# Fitting a minibinder to a putative pterin-4-alpha-carbinolamine dehydratase

The starting design is a 73-residue minibinder that lays one strand alongside a strand of its target, a putative pterin-4-alpha-carbinolamine dehydratase, and rests a helix against the helical surface nearby.

Target: MSEQLTAEAINAALADLPDWKYLEGLVTVYKTSTAADALALIAAIGRIAEEQNHHPDLEWRYNRVFLRYVSHDAGGQVTQRDLAAAKAVSETTAGKGATAQPERYPAS

Starting design: EELSVKIHYDDGRISIEFRYGGKKLRFPRKYLELNNEEIEFFDDDPDFFYFEFKTSFAKVVEILKEILEEISR

A model of the two together, with the target as the first chain:
Amino acid sequence: MSEQLTAEAINAALADLPDWKYLEGLVTVYKTSTAADALALIAAIGRIAEEQNHHPDLEWRYNRVFLRYVSHDAGGQVTQRDLAAAKAVSETTAGKGATAQPERYPAS
Amino acid sequence: EELSVKIHYDDGRISIEFRYGGKKLRFPRKYLELNNEEIEFFDDDPDFFYFEFKTSFAKVVEILKEILEEISR
């Protein structure tokens, strides 16, 4: 059963997740050196999504990977599953030359 | 020109949309003929191609690698 998080709880959790911001979901953009490096990152994100049975919205543009985590079964809101997924993605990308630029995720 | 790929997940199905600079990409011929029990190809939108995969994400990554190599030549 998914538990919706308050904006306060989300913002508190984001203090430990500098790669991500709250924008109608947990969002970020990873920039890599090459498109091949971006694809390697996509592969890693896919493995995490399958392990957790929780998948992001993902867009790949050359050397940038756009990610948005929401829990659709919680009315499109952020839950602990989204935070766990974002954390796992950040841990996988750490020290691998990808730069998180959450401020570049487009507002809708 | 810039490749744009959107990946959508839906209960064991993975759909991938391909666009190139906001225009429909001319795929290598081998991908246009790729229809089988595990992979369905759709070319019914003027702005993108897409595939639906009934197989593992590892197979999806293999296809993406091949496409990247083709367009990088």
């Amino acid at each position: 059963m998914s538990e919706q998080l308050t904006a306060e709880a989300i913002n508190a959790a984001l203090a430990d997740l500098p790669d991500w911001k709250y924008l109608e979901g947990l969002v970020t953009v990873y920039k890599t050196s090459t498109a091949a490096d971006a694809l390697a990152l996509i592969a890693a994100i896919g493995r995490i999504a399958e392990e957790q049975n929780h998948h992001p919205d993902l867009e790949w543009r050359y050397n940038r990977v756009f990610l948005r985590y929401v829990s659709h079964d919680a009315g499109g809101q952020v839950t602990q599953r989204d935070l766990a997924a974002a954390k796992a993605v950040s841990e996988t990308t750490a020290g691998k030359g990808a730069t998180a630029q959450p401020e570049r995720y487009p507002a809708s | 020109e810039e490749l744009s790929v959107k990946i959508h997940y839906d209960d064991g199905r993975i759909s991938i949309e391909f666009r190139y600079g906001g225009k429909k990409l001319r795929f290598p011929r081998k991908y246009l003929e790729l229809n089988n029990e595990e992979i369905e190809f759709f070319d019914d939108d003027p702005d993108f191609f897409y595939f639906e995969f009934k197989t593992s994400f590892a197979k999806v990554v293999e296809i993406l690698k091949e496409i990247l190599e083709e367009i990088s030549r």

On the binder's first strand, L3, V5 and I7 form backbone hydrogen bonds with the target's Y62, W60 and L58. Its second helix, from F57 to L68, covers a largely nonpolar stretch from the target's E50 back to A35. Every structure and outcome here is computed, not measured in a lab.

## The paired strand and the helix

Round 1 tries L3F+F57W, which is predicted to gain affinity over the start. F3 loses leucine's backbone bond to the target's Y62 but packs against A35, W60 and Y62. W57 gives up A43, reaches H55 and L58, and hydrogen-bonds to E50 and the backbone of I42. Either larger aromatic could be responsible, and the pair becomes the working design.

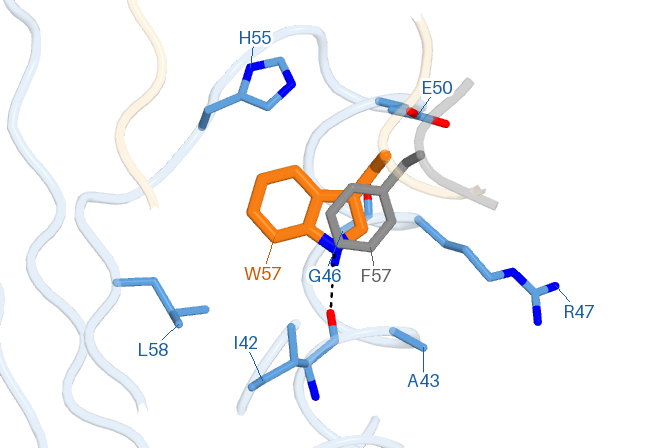
F57W by the target's I42, G46, E50 and H55, with the old side chain gray, the new one orange and target residues blue. Dashes in these pictures mark polar contacts in a single prediction; the text goes by what most predictions agree on, which may be fewer bonds.

In round 2, K6P+I7E binds worse than the working design in the prediction. Both positions lose their hold on the target's E59 and L58, and the binder shifts, meeting W60 through I16 and E17 instead of F3. Proline probably disrupts the strand, while glutamate is a poor match for a leucine neighbor.

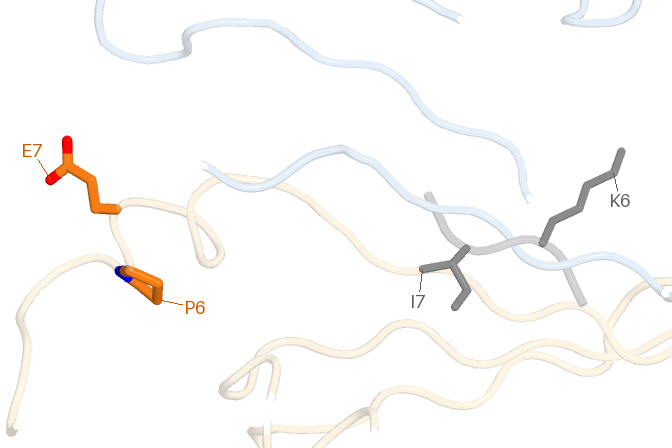
K6P+I7E, with the old binder laid onto the new pose and no target residue close enough to draw.

Round 3's K6V+L64V yields a binder expected to grip less firmly. V6 still touches the target's E59, though without lysine's complementary charge. On the helix, V64 keeps W60 but falls short of L39, and F3's packing disappears too.

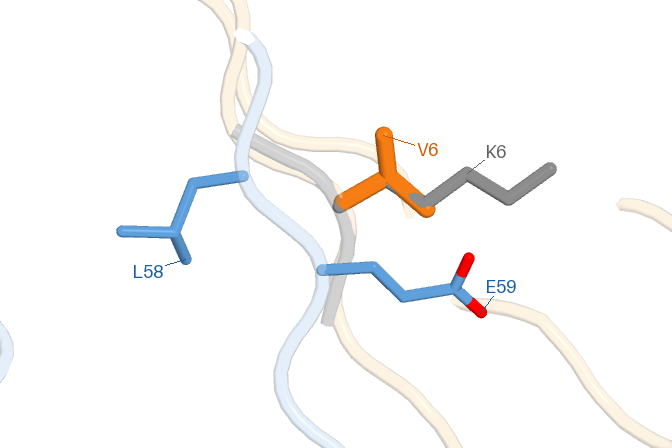
K6V beside the target's L58 and E59.

After V5W+W57Q in round 4, predicted affinity falls steeply. No reliable pose emerges, so the new contacts are unknown. Plausibly, tryptophan crowds the target's W60, or glutamine cannot replace the broad ring that lay over I42 and G46.

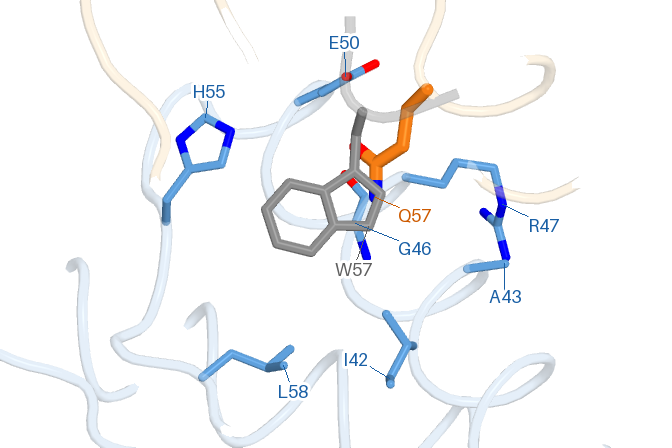
W57Q with the target's I42, G46, E50 and H55.

Round 5, Y9Q+K65L, is also predicted to bind far worse. The binder's Y9 had rested on the target's H55, and K65 on L39. The variant cannot be placed with confidence, leaving the cause unclear.

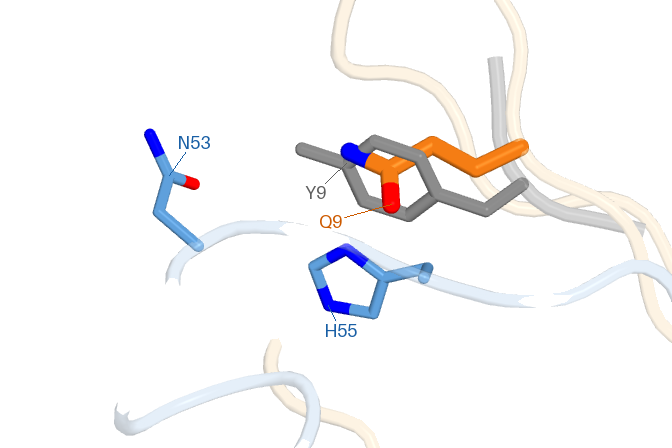
Y9Q near the target's N53 and H55.

Y9D+W57L, in round 6, loosens the modelled grip. D9 stays against the target's H55 and adds a hydrogen bond to it, but L57 retains only G46 from tryptophan's wide footprint. That lost coverage is a likely cost.

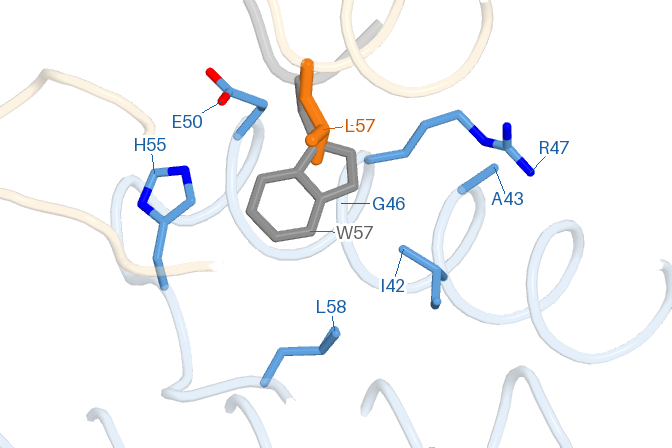
W57L among the target's I42, G46, E50 and L58.

## Around the target's W60

Round 7 makes the single swap V5A, and predicted affinity rises. Like valine, alanine packs on the target's W60 and bonds to its backbone, while the binder's W57 slips off H55. The contacts don't explain the gain, though a smaller side chain may let the strands settle together more comfortably. A5 joins the working design.

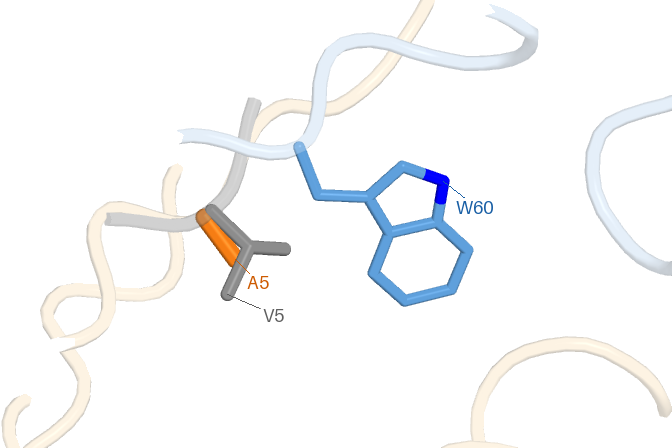
V5A next to the target's W60.

In round 8, A5L is computed to bind worse. Leucine keeps the same packing and backbone bond with the target's W60, so its extra bulk finds no new partner. This fits the idea that space here is tight.

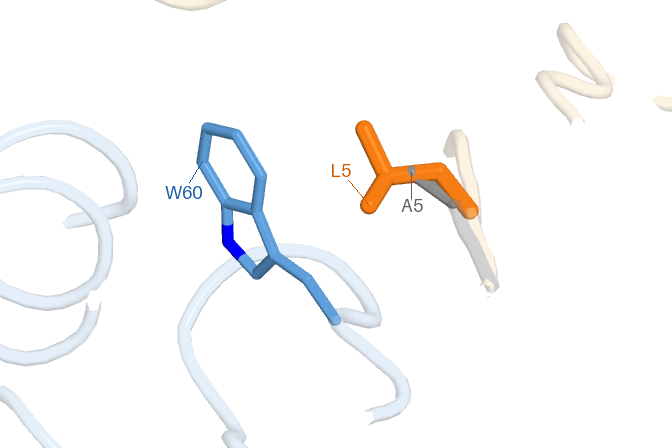
A5L next to the target's W60.

Round 9's F3H+L64I gives a much weaker predicted grip. I64 preserves leucine's contacts with the target's L39 and W60. The more polar H3 recovers a backbone bond to Y62 but loses phenylalanine's packing, while the binder's A5 stops packing on W60 and L68 leaves A35 and A36. The nonpolar cluster appears to loosen, though neither swap is tested alone.

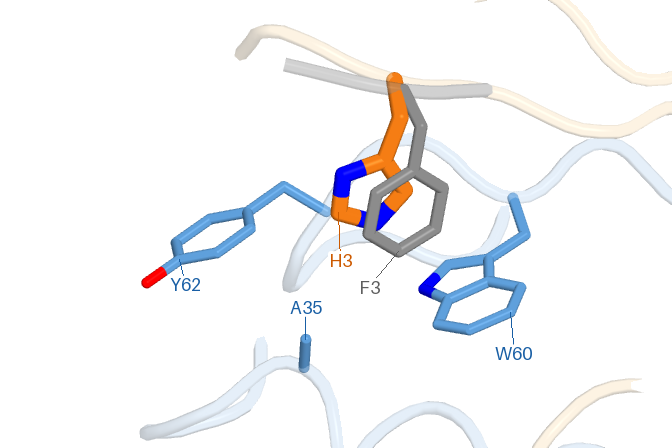
F3H with the target's A35, W60 and Y62.

With A5D in round 10, the binder shows a large loss in predicted affinity. Its backbone bond and packing with the target's W60 both survive. The likely problem is a charge tucked against an aromatic ring, where it gives up water and gets little in return.

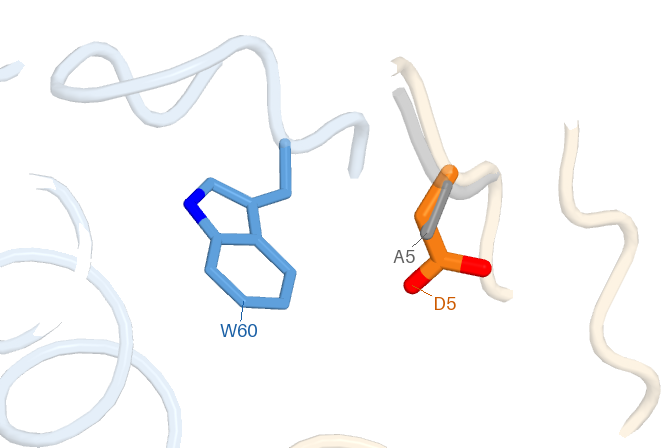
A5D next to the target's W60.

Round 11, L64N, is expected to bind far worse. Leucine bridged the target's L39 and W60, whereas asparagine touches only W60. Valine also lost L39 here, and a polar amide probably suits this greasy spot even less.

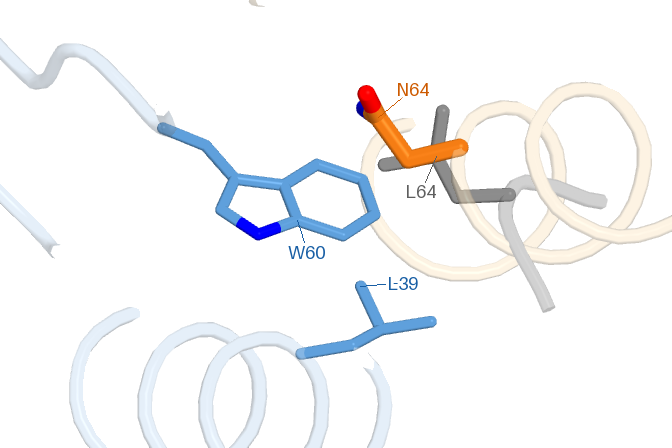
L64N with the target's L39 and W60.

## The patch around G46, E50 and H55

In round 12, S56G+W57F weakens the modelled grip. Glycine drops serine's faint contact with the target's E50. F57 still covers I42, G46 and E50, but the hydrogen bond from its backbone to E50 is gone. Either a smaller ring or a floppier loop leading into the helix could account for the loss.

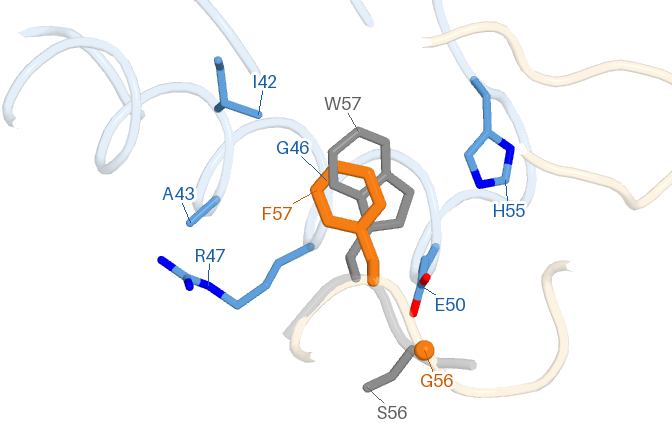
S56G+W57F near the target's I42, G46 and E50.

Round 13 brings Y9F+I14W and a gain in predicted affinity. F9 sits on the target's H55 as tyrosine did. On the binder's second strand, I14 had no lasting contact, but W14 packs on G46, E50 and H55 and hydrogen-bonds to E50. The binder's W57 trades its packing on E50 for A43 and R47, bonding to the backbone of A43.

Glycine leaves an open surface on a helix, and the two tryptophans seem to share the one at G46. W14 is the likelier contributor, although it is not isolated. Both swaps enter the working design.

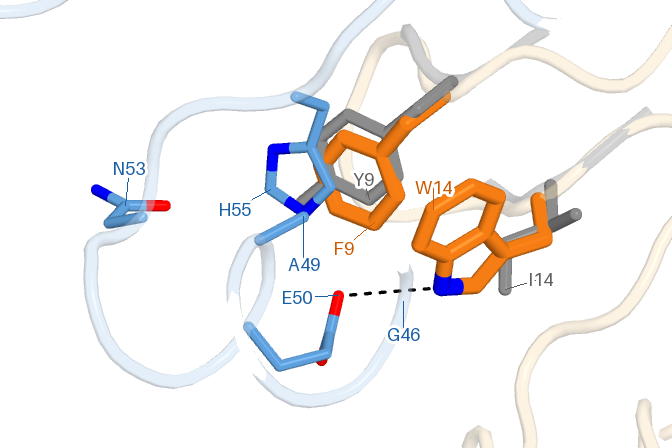
Y9F+I14W by the target's G46, E50 and H55.

## Along the strand and back to the helix

Round 14's S4I+A5V is predicted to bind worse. I4 adds the target's E59 to serine's contact with R61, and V5 keeps the usual W60 contacts. Since valine already trailed alanine in round 7, crowding at position 5 is a reasonable suspect.

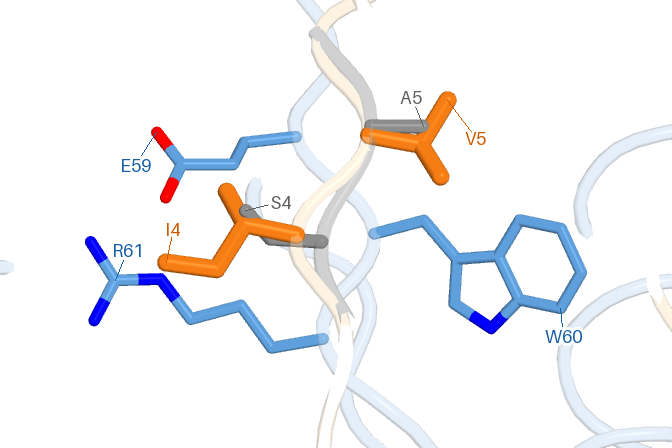
S4I+A5V across from the target's E59, W60 and R61.

E2S+K6Y, in round 15, leaves the modelled grip about as firm as before. E2 formed a salt bridge with the target's R61 at the start but no longer has a regular partner, and neither does S2. Y6 exchanges packing on E59 for a hydrogen bond to D57, apparently an even trade. The working design stays unchanged.

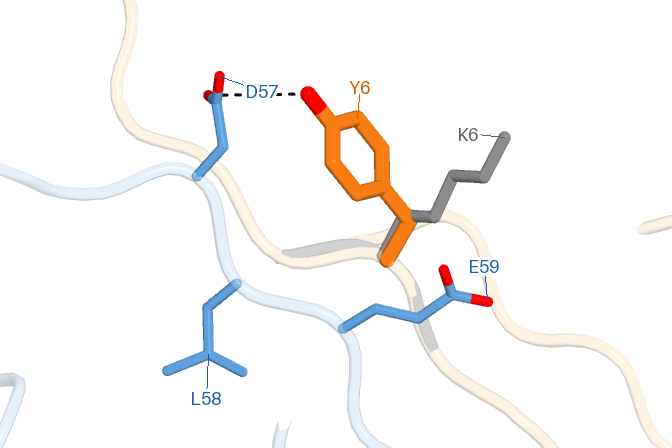
K6Y beside the target's D57, L58 and E59.

After A5M+V61Y in round 16, predicted affinity drops. M5 keeps the contacts with the target's W60, and Y61 extends from A43 to L39. However, the binder's W14 loses G46 and its hydrogen bond to E50, and S4 leaves R61. The added bulk may nudge these residues out of place.

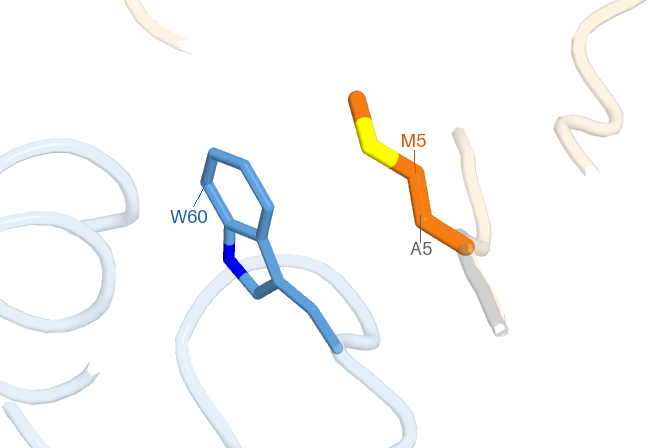
A5M next to the target's W60.

Round 17 tests E2S alone, and it is computed to bind about equally well. Neither side chain engages the target consistently, which suggests that K6Y was also roughly neutral. The working design keeps E2.

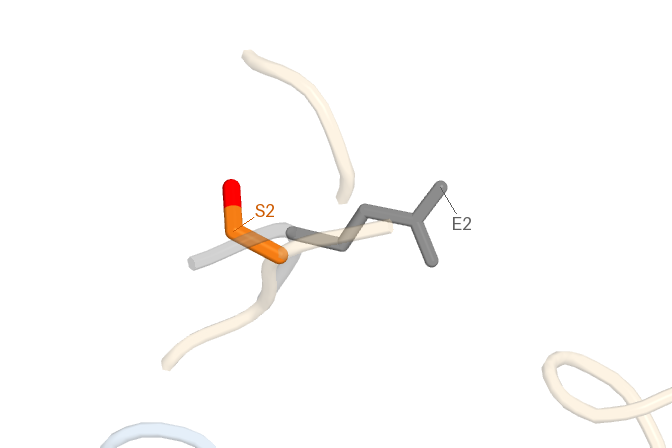
E2S, with no target residue close enough to draw.

In round 18, W57M+L68F yields a far weaker predicted grip. M57 gains a bond from its backbone to the target's E50, but packs only on G46, giving up I42, A43 and R47. F68 keeps A35 and W60 but loses A36, and the binder's F3 comes off A35 and Y62. Both ends of the helix are disturbed, so either swap may be costly.

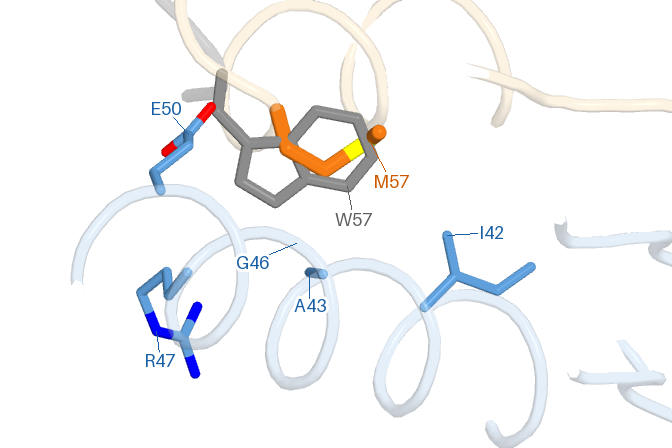
W57M with the target's I42, A43, G46, R47 and E50.

## What this target wants

The best design is the one from round 13, carrying L3F, V5A, Y9F, I14W and F57W. It is predicted to bind far better than the start, with a confidently modelled interface.

Final design: EEFSAKIHFDDGRWSIEFRYGGKKLRFPRKYLELNNEEIEFFDDDPDFFYFEFKTSWAKVVEILKEILEEISR

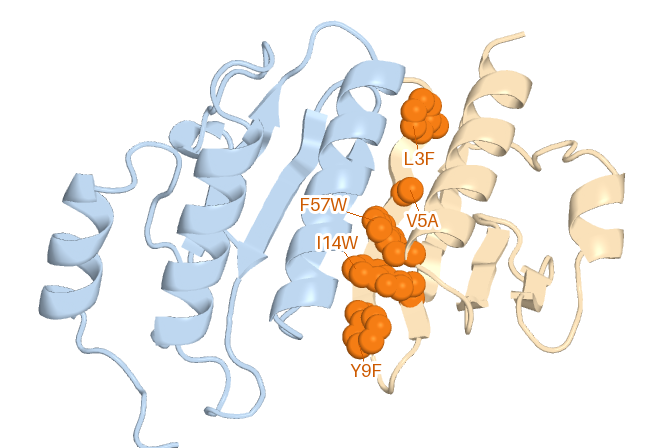
The final complex, with the target pale blue, the binder pale orange and side chains that differ from the start as orange spheres.

The predictions favor an intact binder strand, with positions 5 and 7 bonded to the backbone of the target's W60 and L58. Position 5 does best as alanine, and I7 supplies nonpolar packing on L58. Around the target's A35, L39 and W60, they favor phenylalanine at binder position 3 and leucines at 64 and 68.

Over the target's G46, they favor tryptophans at binder positions 14 and 57, which combine broad packing with hydrogen bonds, plus an aromatic ring at 9 against H55. Position 2 appears tolerant, and position 6 accepts lysine or tyrosine.

The clearest things to avoid are bulk or charge at position 5 and a short polar residue at 64. Proline and glutamate within the paired strand, and anything smaller than tryptophan at 57, also go with weaker predicted binding, though those were tried only in paired swaps.